Variants of a minibinder against elongation factor P

We began with a helical minibinder of 71 residues, whose second and third helices lay across strands and loops of elongation factor P from the Terrabacteria group. Every structure and outcome here was predicted by computation, and none was measured.

Target: MINVTELRPGNYFTEAGEIYNVLDILLNKTAMRKMIAKLKVKNVRTGAITEQTYNSGYQIDRISISKHKMTYLYDSGDFLVFMNTETFEQVELSKESLTWELNFIVPNSEVEMAGYEGEIFGITLAPKVALKITECAPGVKGNTVQNATKDAIVETGLRVSVPLFIEEGEVIMVKTTDGSYDGRA

Starting binder: GMEEKLEEAIERIRRKRAGYPVDVELFEQTLSIVTKVMLKVQAKGDEKVFLKALELFEEQMEKVIIRMANQ

Helix 2 rested on the target's Leu73, Tyr74, Met83, Phe88 and Pro107, with a salt bridge to Glu110. Helix 3 also covered target Tyr74 and Phe88, and made polar contacts with Gln90 and Glu92. Each round mutated the best design so far, which we call the reference.

Round 1. With V64I and R67K, the binder was predicted to hold the target more firmly. On helix 3, Val64 had only grazed target Tyr74 and Gln90, whereas the larger Ile64 packed against Gln90. Lys67 kept the arginine's salt bridge to target Glu92 but lost its hydrogen bond to Gln90. Fuller packing may have helped, though neither mutation was tested alone. Both entered the reference.

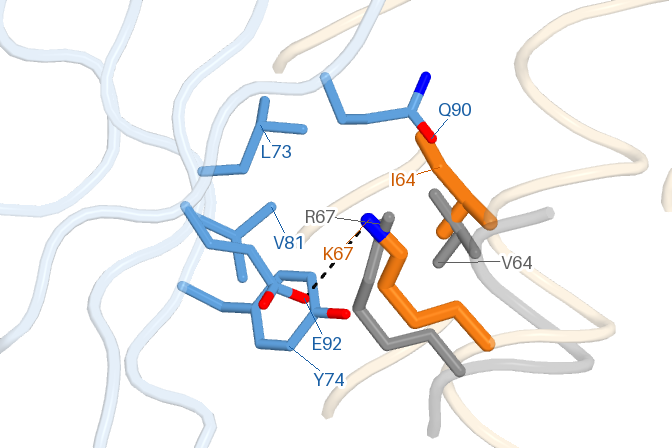
V64I and R67K near target Tyr74, Gln90 and Glu92, with old side chains gray, new ones orange and target residues blue. Each close-up shows one of several predicted models, with close polar atoms joined by dashes; a bond that most other predictions lack is treated as absent in the text.

Round 2. Modelling placed I33N with K67E far below the reference. Ile33, on helix 2, had nestled against target Leu73, Pro107 and Asn108, and Lys67 had paired with target Glu92. The variant could not be placed reliably. A polar amide on a greasy patch and a carboxylate facing another were both plausible causes.

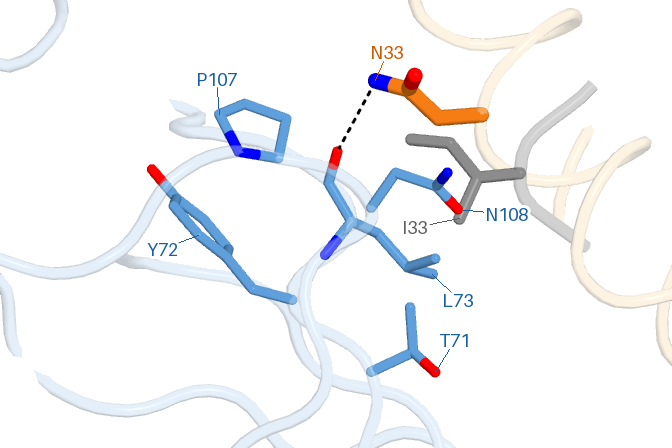
I33N near target Leu73, Pro107 and Asn108.

Round 3. Against the reference, I33V with I64T was computed to bind far more weakly. The shorter Val33 still touched target Pro107 and Asn108 but no longer reached Leu73. Thr64 replaced packing on target Gln90 with a hydrogen bond, while binder Gln60 lost its own bond to that residue. Both mutations removed nonpolar surface, which the new bond apparently could not offset.

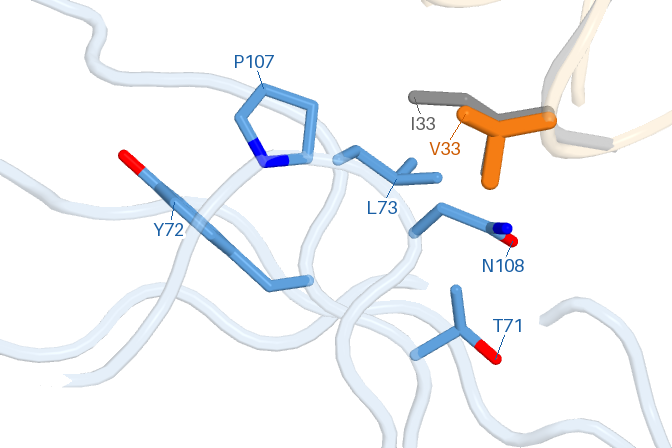
I33V beside target Leu73, Pro107 and Asn108.

Round 4. The binder was changed by F57V and Q60R, and a large predicted impairment followed. On helix 3, Phe57 and Gln60 had both leaned on target Phe88, with Gln60 also touching target Glu89 and hydrogen bonding to Gln90. No trustworthy complex emerged, perhaps because valine gave up aromatic packing or arginine was too long for the glutamine's place.

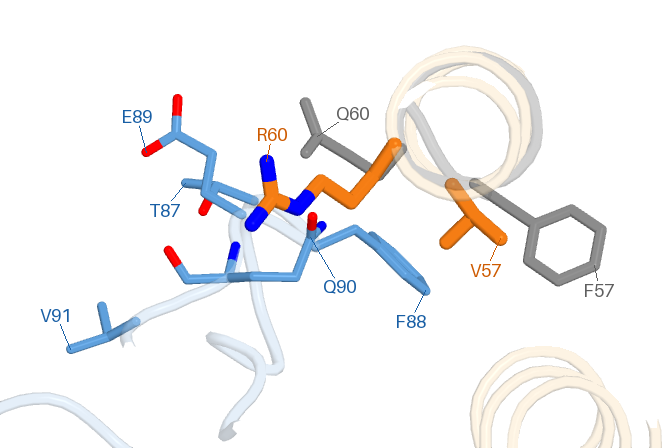
F57V and Q60R laid onto the earlier design's pose, near target Phe88, Glu89 and Gln90.

Round 5. Per the model, L56Y probably impaired recognition of the target. Leu56, on helix 3, had packed against Thr87 in a target loop, and tyrosine reached the neighbouring Phe88 as well. The added contact did not explain the decline.

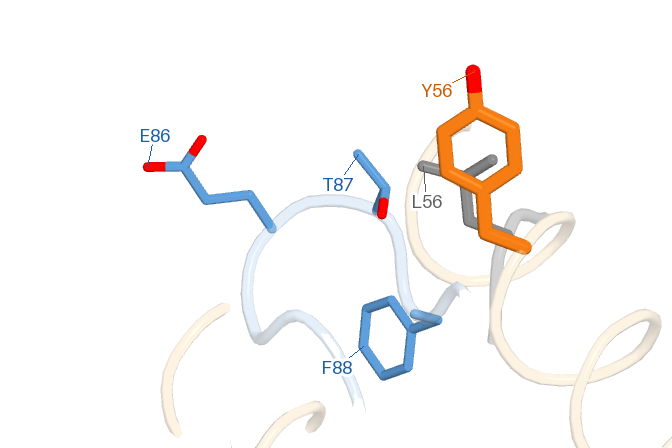
L56Y beside target Thr87 and Phe88.

Round 6. I33S yielded a binder expected to grip the target far less firmly than the reference. Where isoleucine had covered target Leu73, Pro107 and Asn108, serine left the binder's whole position uncertain. This mutation came alone, so it suggested that a small polar side chain could not replace the hydrophobic bulk here.

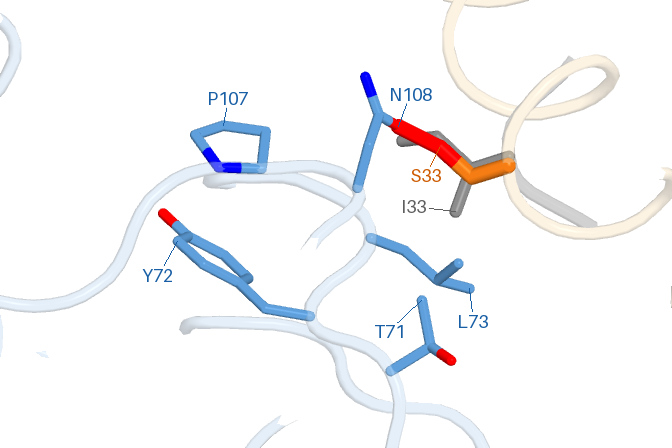
I33S near target Leu73, Pro107 and Asn108.

Round 7. With V34R and Q71A, the modelled binder held the target far less firmly. Val34, on helix 2, had sat among target Leu73, Met83 and Phe88, and the binder's terminal Gln71 had touched target Ser76. The new contacts could not be read with confidence. Burying a charge in that hydrophobic cluster seemed the likelier problem, though the mutations were not separated.

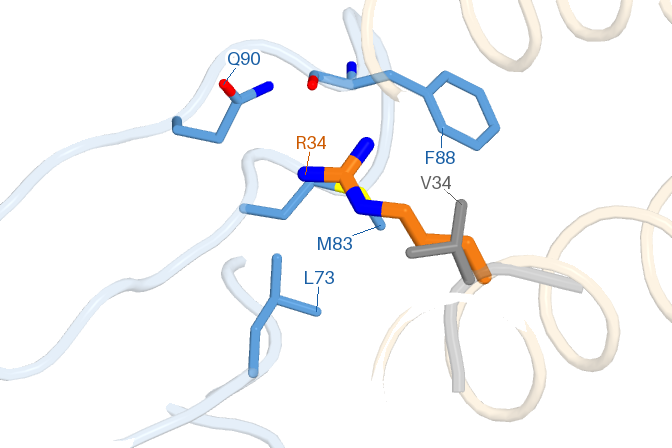
V34R laid onto the earlier design's pose, near target Leu73, Met83 and Phe88.

Round 8. The prediction put T30F with V34Y far below the reference. Binder Thr30 and Val34, a helical turn apart, had shared target Leu73, with the valine also meeting Met83 and Phe88. No dependable arrangement appeared, possibly because aromatic rings needed more room than this face of helix 2 offered.

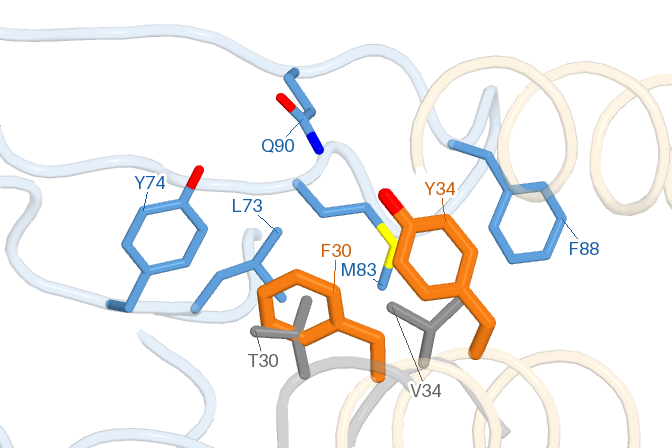
T30F and V34Y near target Leu73, Met83 and Phe88.

Round 9. Compared with the reference, Q29F was weaker in predicted binding. Gln29, on helix 2, had only brushed target Leu73 and Pro107, while phenylalanine settled against Pro107. Aromatic rings often suit proline, so the contacts left this result unexplained.

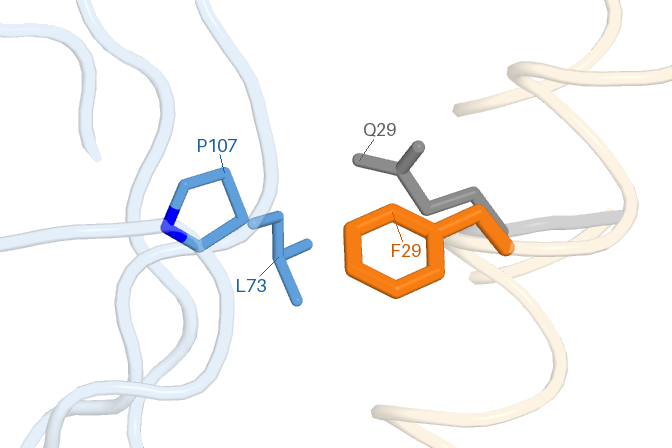
Q29F beside target Leu73 and Pro107.

Round 10. We next had L26F, and what followed for computed binding was impairment. Leucine and phenylalanine both packed from helix 2 onto target Tyr74. The rigid ring may have fitted less comfortably, but the contacts showed no clear cause.

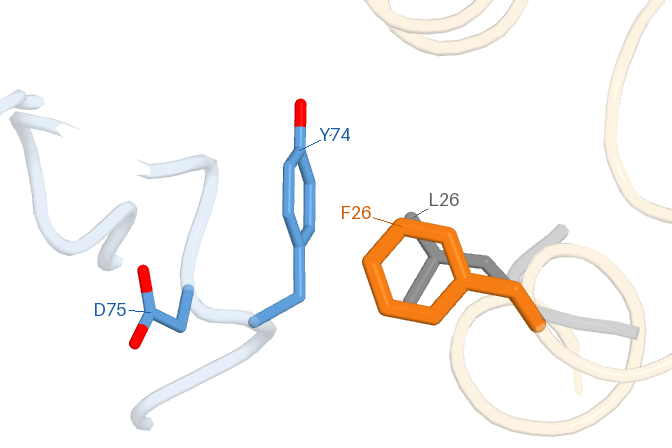
L26F beside target Tyr74 and Asp75.

Round 11. According to the model, I33N with K67W probably impaired recognition severely. The mutations removed the isoleucine that covered target Leu73 and Pro107 and the charge that paired with target Glu92, and no convincing pose remained. Round 6 suggested that a polar residue at binder position 33 could suffice, so tryptophan's share stayed unknown.

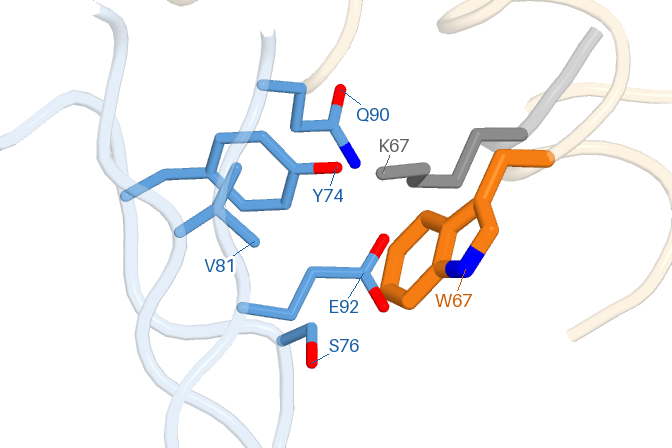
K67W near target Tyr74, Gln90 and Glu92.

Round 12. K36Q with L56R yielded a binder predicted to grip more firmly than the reference. On helix 2, Gln36 skimmed target Asn108 just as lysine had. Arg56 kept the leucine's contact with target Thr87 and added Phe88. Tyrosine had done likewise and fared worse, so reach alone was no explanation; flexibility or altered charge may have mattered. Both mutations were carried forward.

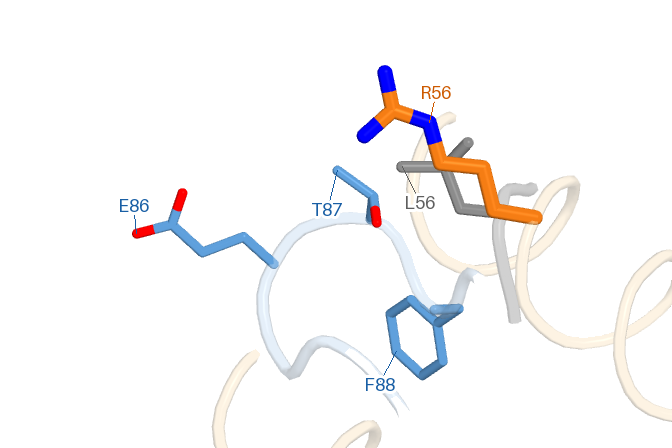
L56R near target Glu86, Thr87 and Phe88.

Round 13. With E4K and R56E, the binder was computed to hold the target about as firmly. Position 4, on helix 1, made no lasting target contact in either form. Glu56 touched target Phe88 but let go of Thr87. A positive charge at binder position 56 therefore seemed dispensable. The reference stayed unchanged.

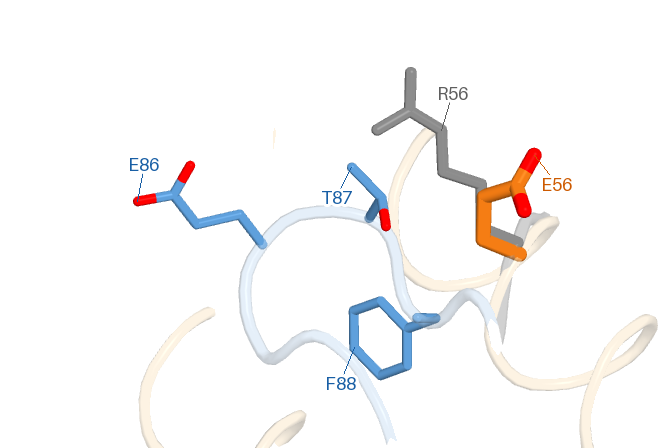
R56E near target Glu86, Thr87 and Phe88.

Round 14. Modelling ranked I33F far below the reference. Isoleucine's fit against target Leu73, Pro107 and Asn108 gave way to an uncertain placement. Phenylalanine is also hydrophobic, so size and shape apparently mattered here too.

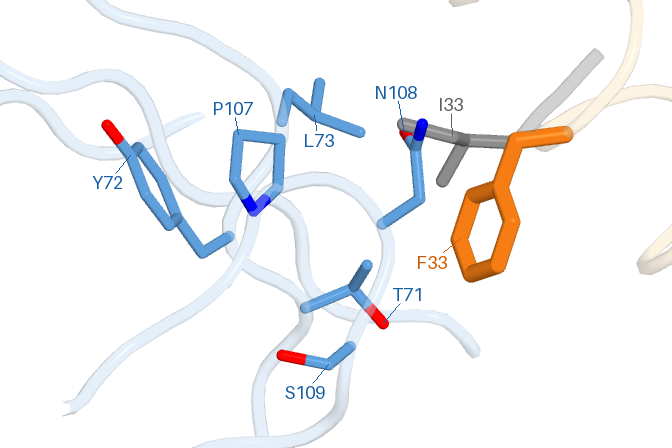
I33F beside target Leu73, Pro107 and Asn108.

Round 15. Set against the reference, K40I with R56Y was predicted to be far weaker. Lys40, on helix 2, had formed the salt bridge to target Glu110, and Arg56 had rested on target Thr87 and Phe88. The variant found no reliable pose. Isoleucine cannot form that bridge, and tyrosine had already cost something in round 5, so both may have contributed.

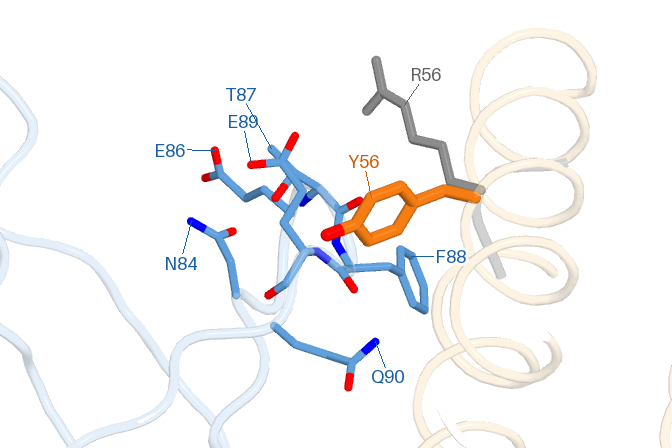
R56Y laid onto the earlier design's pose, near target Thr87 and Phe88.

Round 16. The binder was changed by V37M, and predicted binding was enhanced. Like valine, Met37 packed from helix 2 onto target Met83, Thr85 and Phe88. Elsewhere, binder Val41, Gln60 and Ile64 gained contact with target Phe88, Met83 and Tyr74, respectively. Binder Arg56 stopped packing on target Thr87 and Phe88, and binder Gln60 left target Glu89. The longer, flexible side chain may have reseated the helices on the hydrophobic patch. This became the reference.

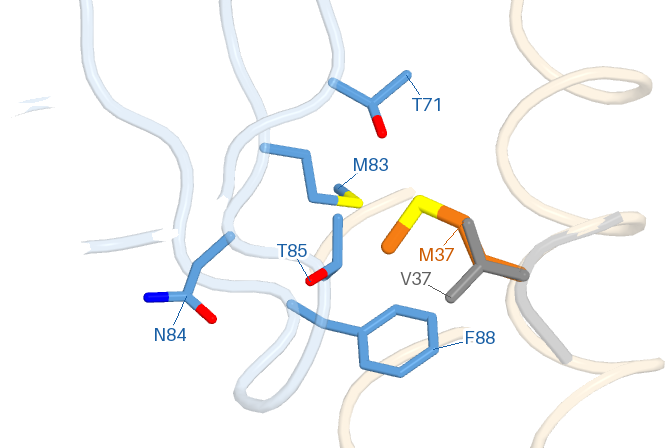
V37M among target Met83, Thr85 and Phe88.

Round 17. Per the model, F57Y with I64M probably left recognition intact. Tyr57 kept an aromatic ring against target Phe88. Met64 retained target Tyr74 but lost Gln90, whose backbone gained a hydrogen bond from binder Gln60. These conservative changes may have balanced out, and neither was kept.

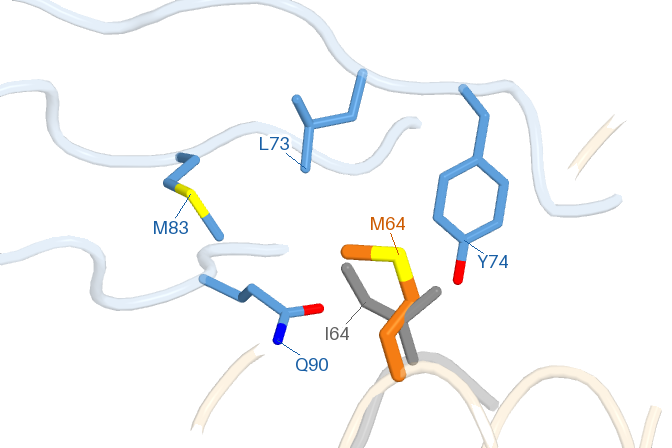
I64M near target Tyr74 and Gln90.

Round 18. M68I with Q71T yielded a binder expected to grip about as firmly as the reference. Ile68, late in helix 3, lay on target Tyr74 as methionine had, while the binder's shorter Thr71 scarcely reached target Ser76, the glutamine's partner. This end seemed tolerant of modest changes, and the reference stood.

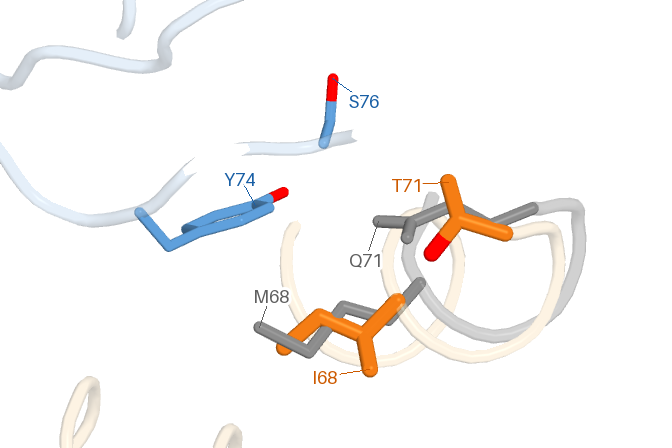
M68I and Q71T beside target Tyr74 and Ser76.

The best design overall came from round 16. It carried K36Q, V37M, L56R, V64I and R67K, had a confidently modelled interface, and ranked far above the start in predicted binding.

Final binder: GMEEKLEEAIERIRRKRAGYPVDVELFEQTLSIVTQMMLKVQAKGDEKVFLKALERFEEQMEKIIIKMANQ

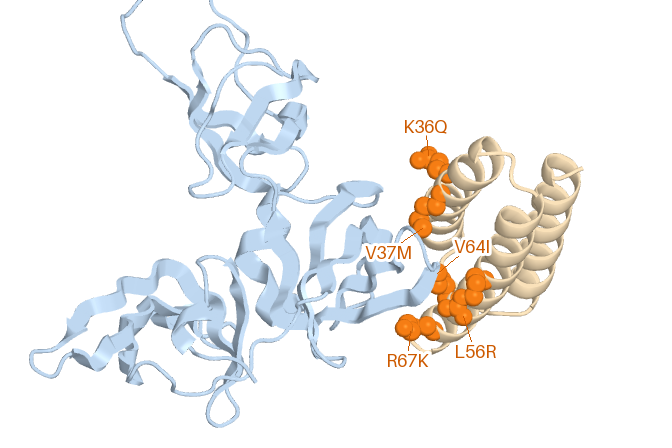
The final complex, with the target pale blue, the binder pale orange and side chains that differ from the start as orange spheres.

So what did this target want? The predictions favored well-fitted nonpolar side chains on helix 2: isoleucine at 33 against target Leu73 and Pro107, with compact valine at 34 and methionine at 37 against target Met83 and Phe88. On helix 3, the favored designs had an aromatic ring at 57 on target Phe88, glutamine at 60 hydrogen bonding to target Gln90, and isoleucine or methionine at 64 and 68 over target Tyr74. They kept Lys40 and Lys67 opposite target Glu110 and Glu92, and a flexible charged residue at 56, where the final arginine hydrogen bonded to the backbone of target Thr87.

The predictions argued against polar or aromatic residues at binder position 33, phenylalanine at 26 or 29, and tyrosine at 56. Less certainly, because those mutations came in pairs, they also disfavored shortening Ile33, putting charge or bulk at 34, and giving up either salt bridge.